# Side-chain replacements in a nanobody against a Mesoterricola DUF968 domain-containing protein

Target sequence: MAGLPYPKRVTYRNPRILDAARECDTCQNPECGAYMPNQIVACHSNNLEDGKGAGHKAHDVPAFLCPMCHHRVDGRPEGGPLLPRAERDRIFYLSAYHTTLWLLQSGTMKRVA

Starting nanobody (VHH) sequence: EVQLQASGGGLVQAGGSLRLSCAASGSDATFYAWAWYRQSPGKERELVAKSKTRSTTYADSVKGRFTISNDAAKNTVDLQMNSLKPEDTAVYYCNATVNSFRGERLVRYDVWGQGTQVTVSS

Predicted starting complex, target first:
Amino acid sequence: MAGLPYPKRVTYRNPRILDAARECDTCQNPECGAYMPNQIVACHSNNLEDGKGAGHKAHDVPAFLCPMCHHRVDGRPEGGPLLPRAERDRIFYLSAYHTTLWLLQSGTMKRVA
Amino acid sequence: EVQLQASGGGLVQAGGSLRLSCAASGSDATFYAWAWYRQSPGKERELVAKSKTRSTTYADSVKGRFTISNDAAKNTVDLQMNSLKPEDTAVYYCNATVNSFRGERLVRYDVWGQGTQVTVSS
């Protein structure tokens, strides 16, 4: 035993991923696919438990979304009628998966050594 | 409902330039693609330029002379027309393919603007 402190839980952080939204022209919600240059934003999961004081922050695994889809997953009126939480989560996580694929294809998300 | 308004047409001499602009009104849509079409008398409406993703399509007759550009912050699409020829005389129409919500579903549909006349004199 090296006598080191027990490792803390680590949230994945990569600021280059968040900045990459500026280079993405297409909404990564596959049901949308809107072409909106300079309007795509990096959206983090609200990870349903965010803000409960549990100490967890969402990993930097965002969804790159157009303004409409951003509001829609956040349940804001600008995204239309409020969807059930399960549907907003489904849209978000599917979009985050496609965002990750986009990042890998663009070379922004490097292979972890 | 999304509505499109095209503007910028007019009379210009051959070799001249015009810039057409198309603005969308409506608050509940996002844009999948934009296009410009034109129609000369006695002819079918033809595609001039289409902007979808980073892919841009131009009719062969306008390549190198016309440029489509999209300002997503303003919900506008422009067509810069340079080196105009009498053959470019037509009514120009903008088109958008939009995504809009219907309750829990997104639906995709086309919207057309009113035409704007471009006349190129010799």

The target is a DUF968 domain-containing protein from Mesoterricola, possibly one domain of it. The site is mostly loop, including target C32 to P37, beside a helix bearing target M68 and R72. Binder CDR1 spans this loop and target M68, CDR2 meets target D25 and Y35, and CDR3 reaches from target C32 to L83.

All structures and effects on binding are computed predictions, not measurements. Numbering is sequential along each chain rather than by an antibody scheme, and residues belong to the binder unless labelled as the target's. The template is the best design so far, initially the starting nanobody.

## Trial 1: F31A, S51M, T53E, G103L

Together, F31A, S51M, T53E and G103L score far below the template. F31 and T53 originally make backbone hydrogen bonds to target Y35, while S51 and G103 only graze the target. The variant cannot be placed reliably, leaving the cause unknown.

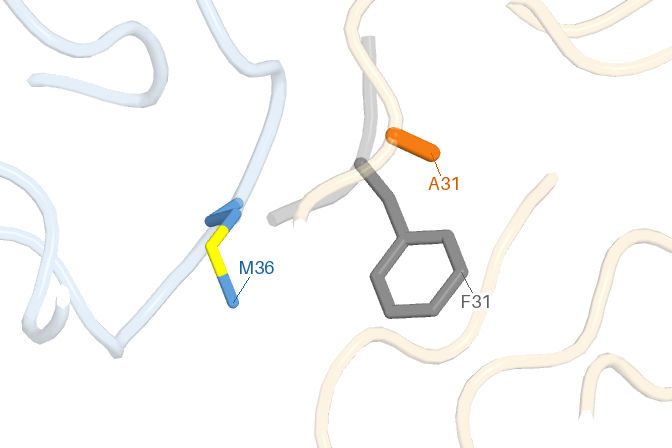
F31A near target M36, with the old side chain gray, the new one orange and the target blue. Each close-up shows one of several predicted models, with close polar atoms joined by dashes; the description keeps to bonds found in a majority of the models.

## Trial 2: Y32F, F101L, G103F, E104R

The set Y32F, F101L, G103F and E104R is predicted to be strongly deleterious. In the template, Y32 rests on target G33, F101 covers target M68, R72 and G79 to P81, and the E104 backbone bonds to target R72. No dependable pose emerges, but repulsion between R104 and target R72 may contribute.

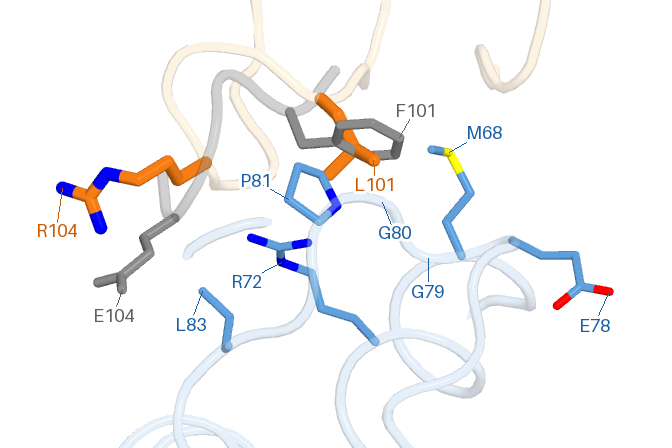
F101L and E104R among target M68, R72, P81 and L83.

## Trial 3: D28E, T30S, F101H, G103V

With D28E, T30S, F101H and G103V, the design scores above the template. The longer E28 packs against target M68, which D28 only brushed, while S30 keeps that contact but releases target A34 and C66. H101 leaves target G79 to P81 and lies against target M68 and C69. Both H101 and V103 gain backbone hydrogen bonds to target R72.

Elsewhere, R54 gains a backbone bond to target Y35, and packing is lost between R54 and target D25, A72 and target P37, and L106 and target M68. The added bonds may outweigh these losses, although no replacement is isolated. All four are carried forward.

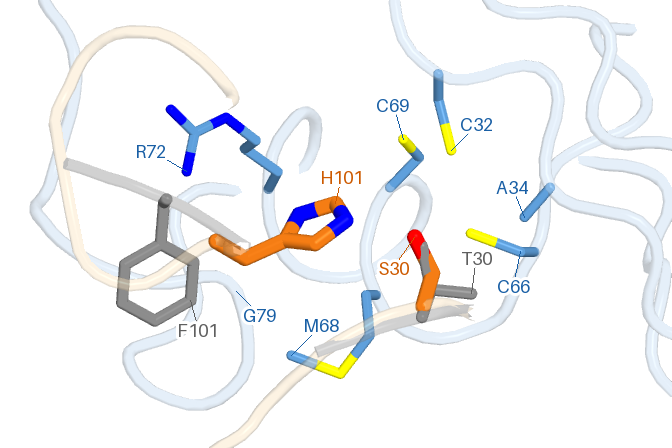
F101H and T30S with target A34, C66, M68, C69 and R72.

## Trial 4: S51I, H101N

S51I with H101N makes binding much less likely, by the model, and leaves the pose uncertain. Asparagine may not reproduce the packing of the H101 ring on target M68 and C69, or isoleucine may crowd position 51, at the edge of target Y35.

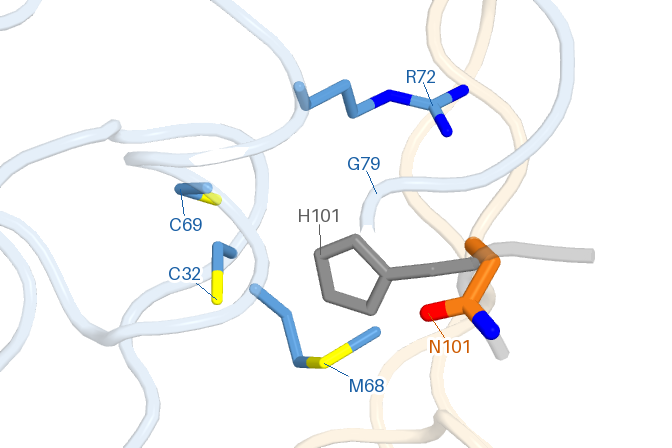
H101N laid onto the template's pose, near target M68, C69 and R72.

## Trial 5: S30M, K52M, H101N, L106E

A large predicted penalty follows S30M, K52M, H101N and L106E. Template residues S30 and H101 touch target M68, and L106 touches target C32 and R72. The variant has no reliable placement, though a charge beside the nonpolar target C32 is one plausible cost.

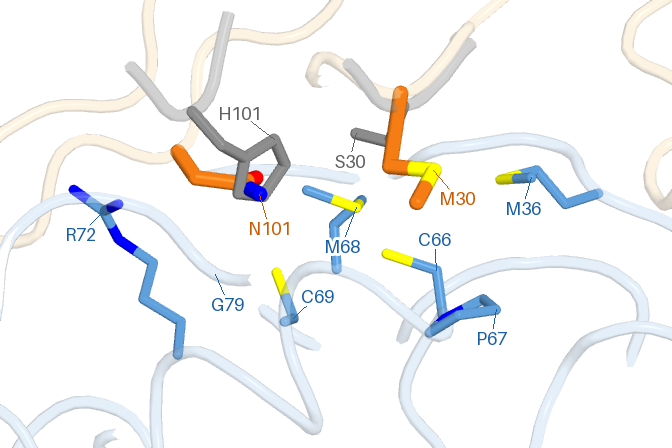
H101N and S30M superimposed on the template's pose, with target C66, M68 and R72.

## Trial 6: E28S, K52R, E104T, L106F

The variant carrying E28S, K52R, E104T and L106F scores below the template. S28 and T104 preserve their predecessors' contacts, R52 adds a hydrogen bond to the target G33 backbone, and F106 extends its packing to target E31 and C69. These gains do not explain the decline.

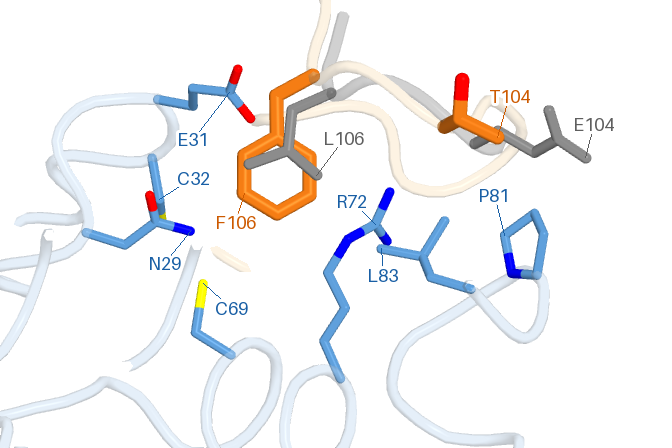
L106F and E104T beside target E31, C32, C69, R72 and L83.

## Trial 7: E28N, F31I, N99V, E104D

By the model, E28N, F31I, N99V and E104D leave the nanobody far less likely to bind. N99 hydrogen-bonds to the target C32 backbone, which a valine side chain cannot do. Without a trustworthy pose, disruption at target M68, Y35 or R72, partners of the other replaced residues, is also possible.

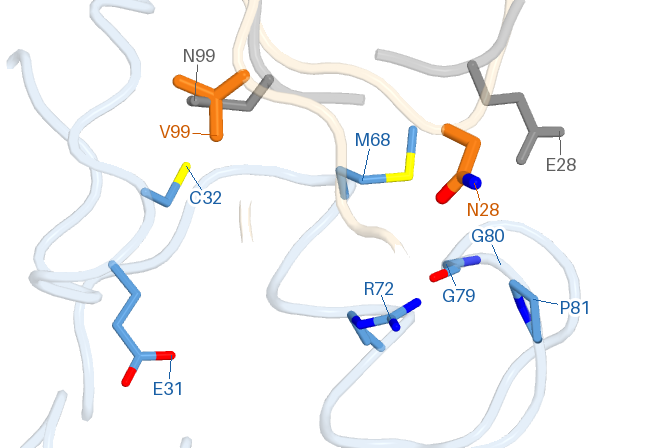
E28N and N99V with target E31, C32 and M68.

## Trial 8: E28S, H101W, R102Y, V103G

Combining E28S, H101W, R102Y and V103G is predicted to be deleterious. S28 trades target M68 for a bond to the target E78 backbone. W101 packs against target M68, R72 and I91 but loses the backbone bond to that arginine; G103 keeps its own, and Y102 finds no lasting partner. L106 shifts from target R72 to E31, so the bulky indole may be rearranging CDR3.

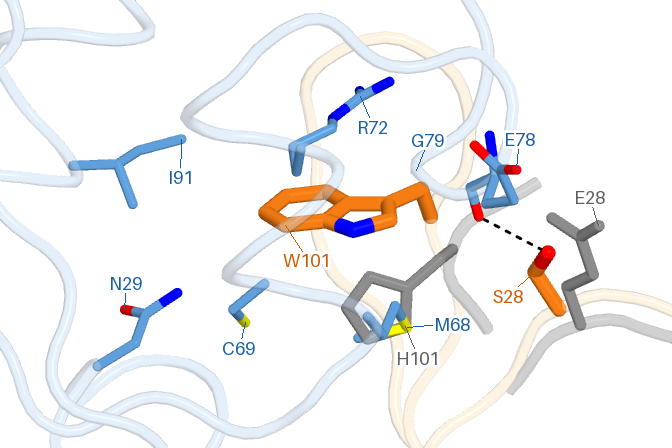
H101W and E28S near target M68, R72, E78 and I91.

## Trial 9: F31M, R105L

The pair F31M and R105L scores far below the template, with no credible pose. F31 bonds to target Y35 through its backbone, and R105 merely skims target E31 and R72. Direct side-chain contacts therefore do not account for the loss.

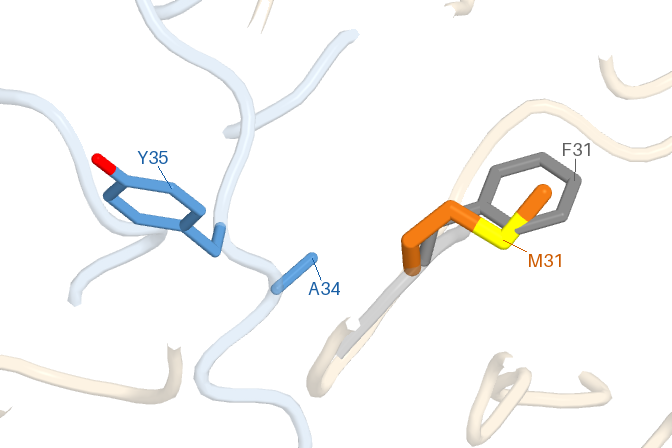
F31M beside target A34 and Y35.

## Trial 10: S51H, H101G, R102T, V103S

Predicted binding becomes much less likely with S51H, H101G, R102T and V103S. The template's H101 and V103 backbones hold target R72. The new geometry is unresolved, but glycine removes the ring lying on target M68 and C69 and may loosen the loop.

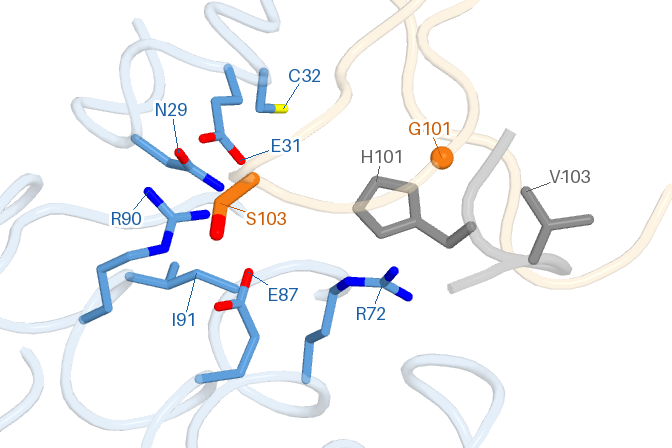
H101G and V103S laid onto the template's pose, near target E31, C32 and R72.

## Trial 11: S30R, T53K, E104G, L106I

S30R, T53K, E104G and L106I are jointly predicted to be highly deleterious. The replaced residues contact target M68, Y35, R72, L83 and C32, and their successors cannot be located with confidence. Long cationic side chains may fit poorly where the small S30 and T53 sit.

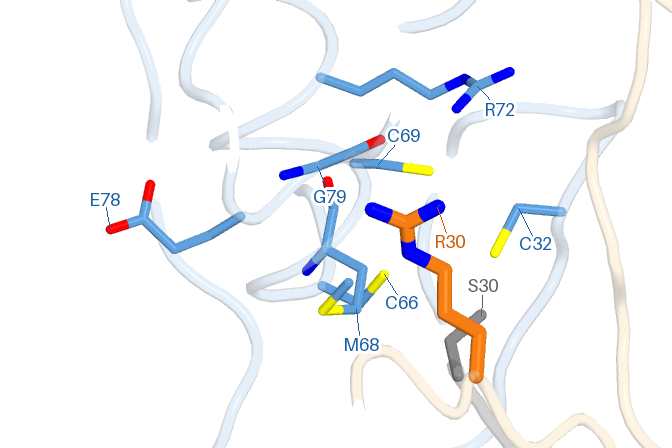
S30R overlaid on the template's pose, with target C66, M68 and R72.

## Trial 12: Y32F, T97K, N99I, R108K

The design with Y32F, T97K, N99I and R108K scores far below the template. I99 packs against target C32 and A34 but loses the hydrogen bond to the target C32 backbone, whereas K108 retains one. F32 eases away from target G33, and K97 makes no stable contact. Framework A72 swaps target M36 for P37, S30 loses target M68, and R54 loses its bond to target Y35. The polar anchor at N99 may thus help seat the other loops.

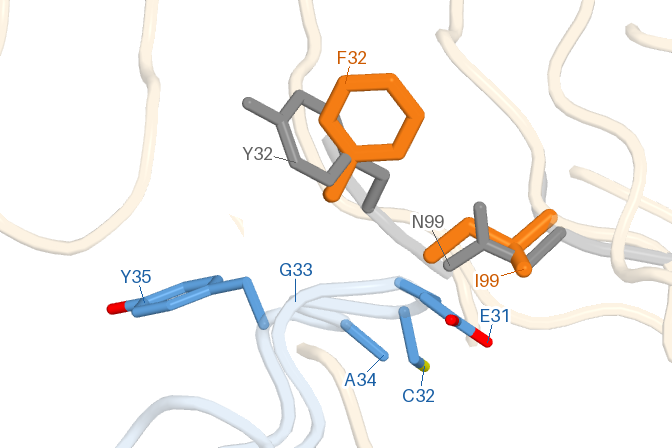
N99I and Y32F along target C32, G33, A34 and Y35.

## Trial 13: A29V, L106I

A29V with L106I is predicted to be beneficial. V29, like alanine, only grazes target M68, while I106 keeps target C32 and gives up packing on target R72. The contacts do not explain the gain, although β-branched side chains might stiffen the loops. Both replacements enter the template, and the result suggests that L106I was not the main liability in trial 11.

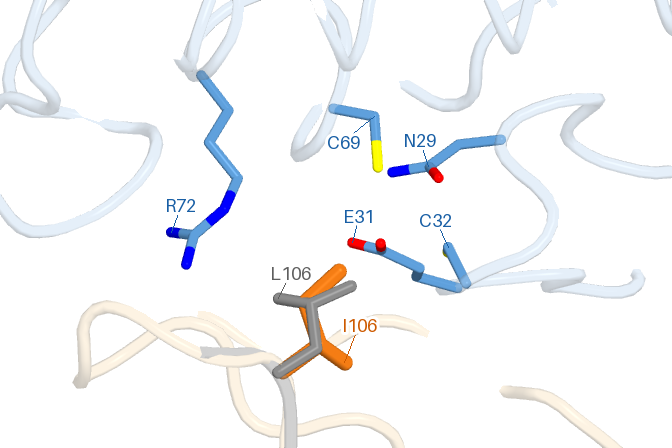
L106I near target E31, C32, C69 and R72.

## Trial 14: T53Y, N99M, R102Y, V103G

After T53Y, N99M, R102Y and V103G, the model finds binding far less likely and gives no firm pose. Template residues T53, N99 and V103 bond to target Y35, C32 and R72, respectively. Methionine lacks the N99 amide, a possible cost shared with valine and isoleucine.

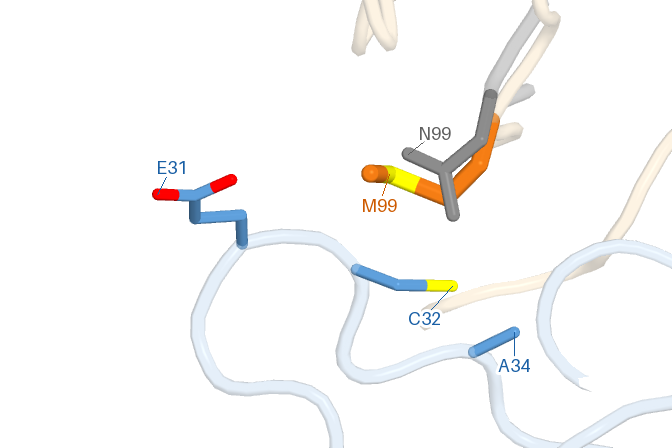
N99M beside target E31, C32 and A34.

## Trial 15: F31L, R54K, N99Q, R105Y

The combination of F31L, R54K, N99Q and R105Y scores far below the template. R54 forms a salt bridge with target D25, and N99 bonds to target C32. Lysine and glutamine conserve charge and amide but alter reach, which may matter here; the variant's pose is too uncertain to tell.

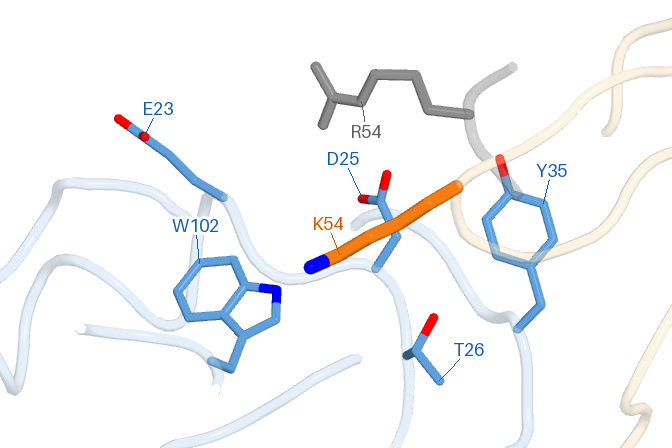
R54K laid onto the template's pose, near target E23, D25 and Y35.

## Trial 16: F31L, H101Y

F31L plus H101Y is less likely to bind, by the model. L31 preserves the backbone pairing with target Y35. Y101 packs against target M68, C69 and R72, but backbone bonding to that arginine passes from positions 101 and 103 to R102. N70 and V103 gain packing on target P37 and P81, respectively, while N99 disengages from target C32. The larger ring may displace CDR3 from this anchor.

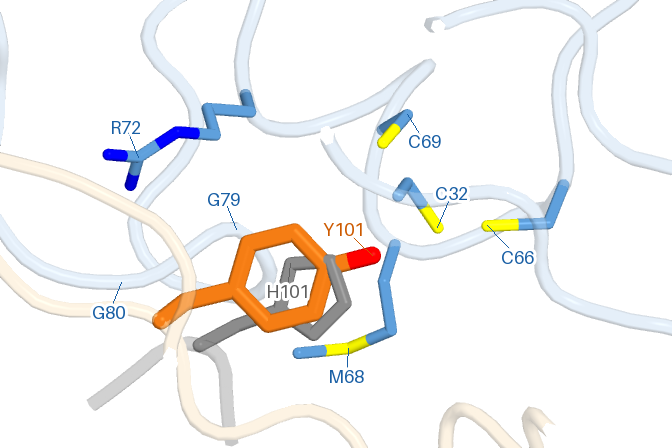
H101Y among target C32, M68, C69 and R72.

## Trial 17: Y32F, R102L

Introducing Y32F and R102L is predicted to be deleterious. F32 still rests on target G33, and L102 gains a backbone bond to target R72, where R102 only brushed target P81. The contacts offer no explanation for the loss.

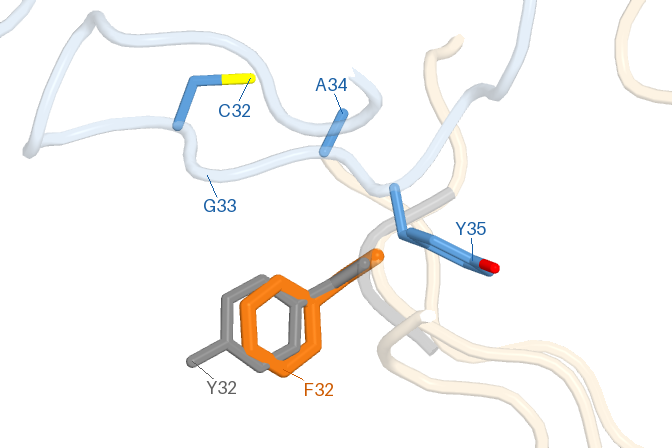
Y32F beside target C32, G33, A34 and Y35.

## Trial 18: T53M, R102Y, I106T, R108Y

With T53M, R102Y, I106T and R108Y, the nanobody scores far below the template. I106 packs against target C32, and R108 bonds to that residue's backbone. Changing both may weaken this patch, though no reliable pose is available to check.

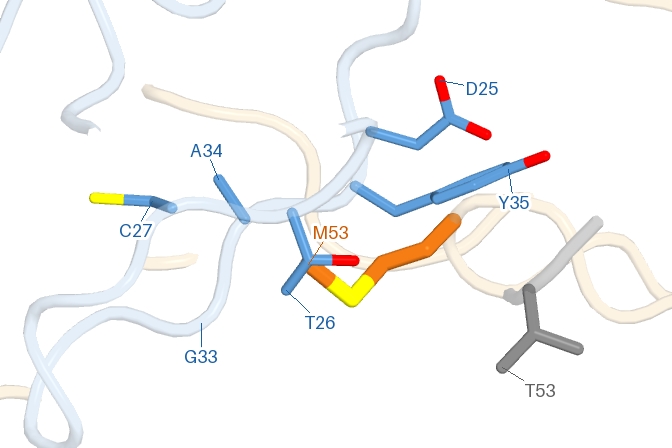
T53M superimposed on the template's pose, near target D25, G33 and Y35.

## Trial 19: F31L, S51R, T53F, R102F

The model rates F31L, S51R, T53F and R102F together as strongly deleterious. F31, S51 and T53 all border target Y35, so arginine and phenylalanine could crowd the backbone bonds there. The variant's own contacts remain undetermined.

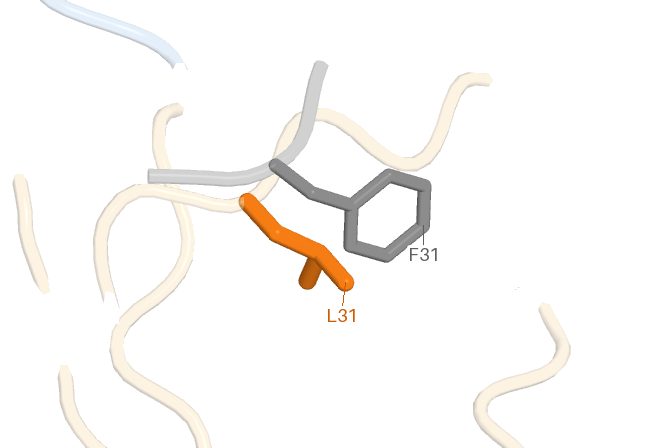
F31L, with no target residue close enough to be drawn.

## The resulting design and what the target favors

The best design carries D28E, A29V, T30S, F101H, G103V and L106I, from trials 3 and 13. It scores above the starting nanobody, and its interface is predicted with moderate confidence.

Final sequence: EVQLQASGGGLVQAGGSLRLSCAASGSEVSFYAWAWYRQSPGKERELVAKSKTRSTTYADSVKGRFTISNDAAKNTVDLQMNSLKPEDTAVYYCNATVNSHRVERIVRYDVWGQGTQVTVSS

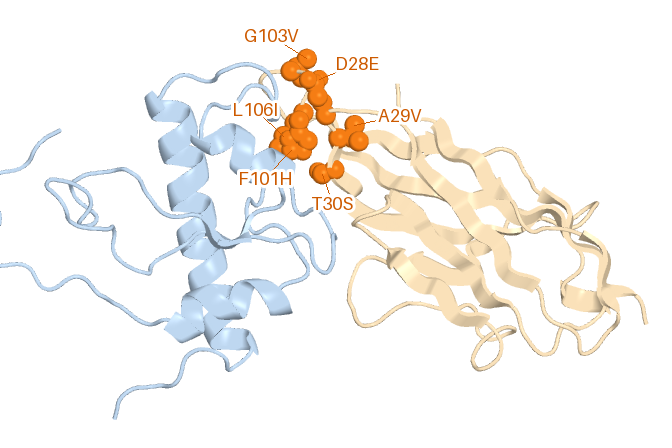
The final complex, with the target pale blue, the binder pale orange and side chains that differ from the start as orange spheres.

The predictions favor a hydrogen-bonded interface with modest packing. Around target C32, they favor the amide of N99, a long donor such as R108 and the aliphatic I106. Target Y35 is held by the backbones of F31, a small T53 and R54, whose positive charge pairs with target D25, while Y32 covers target G33. Target M68 accepts E28, a small S30 and the compact ring of H101, and target R72 is engaged by the backbones of H101, V103 and E104.

The predictions disfavor variants that replace F31, Y32 or N99, enlarge S30, S51 or T53, or exchange H101 for either a larger ring or no ring. Because every trial combines replacements, these preferences are inferences. Added contacts alone are a poor guide, since several variants gain them and still score below the template.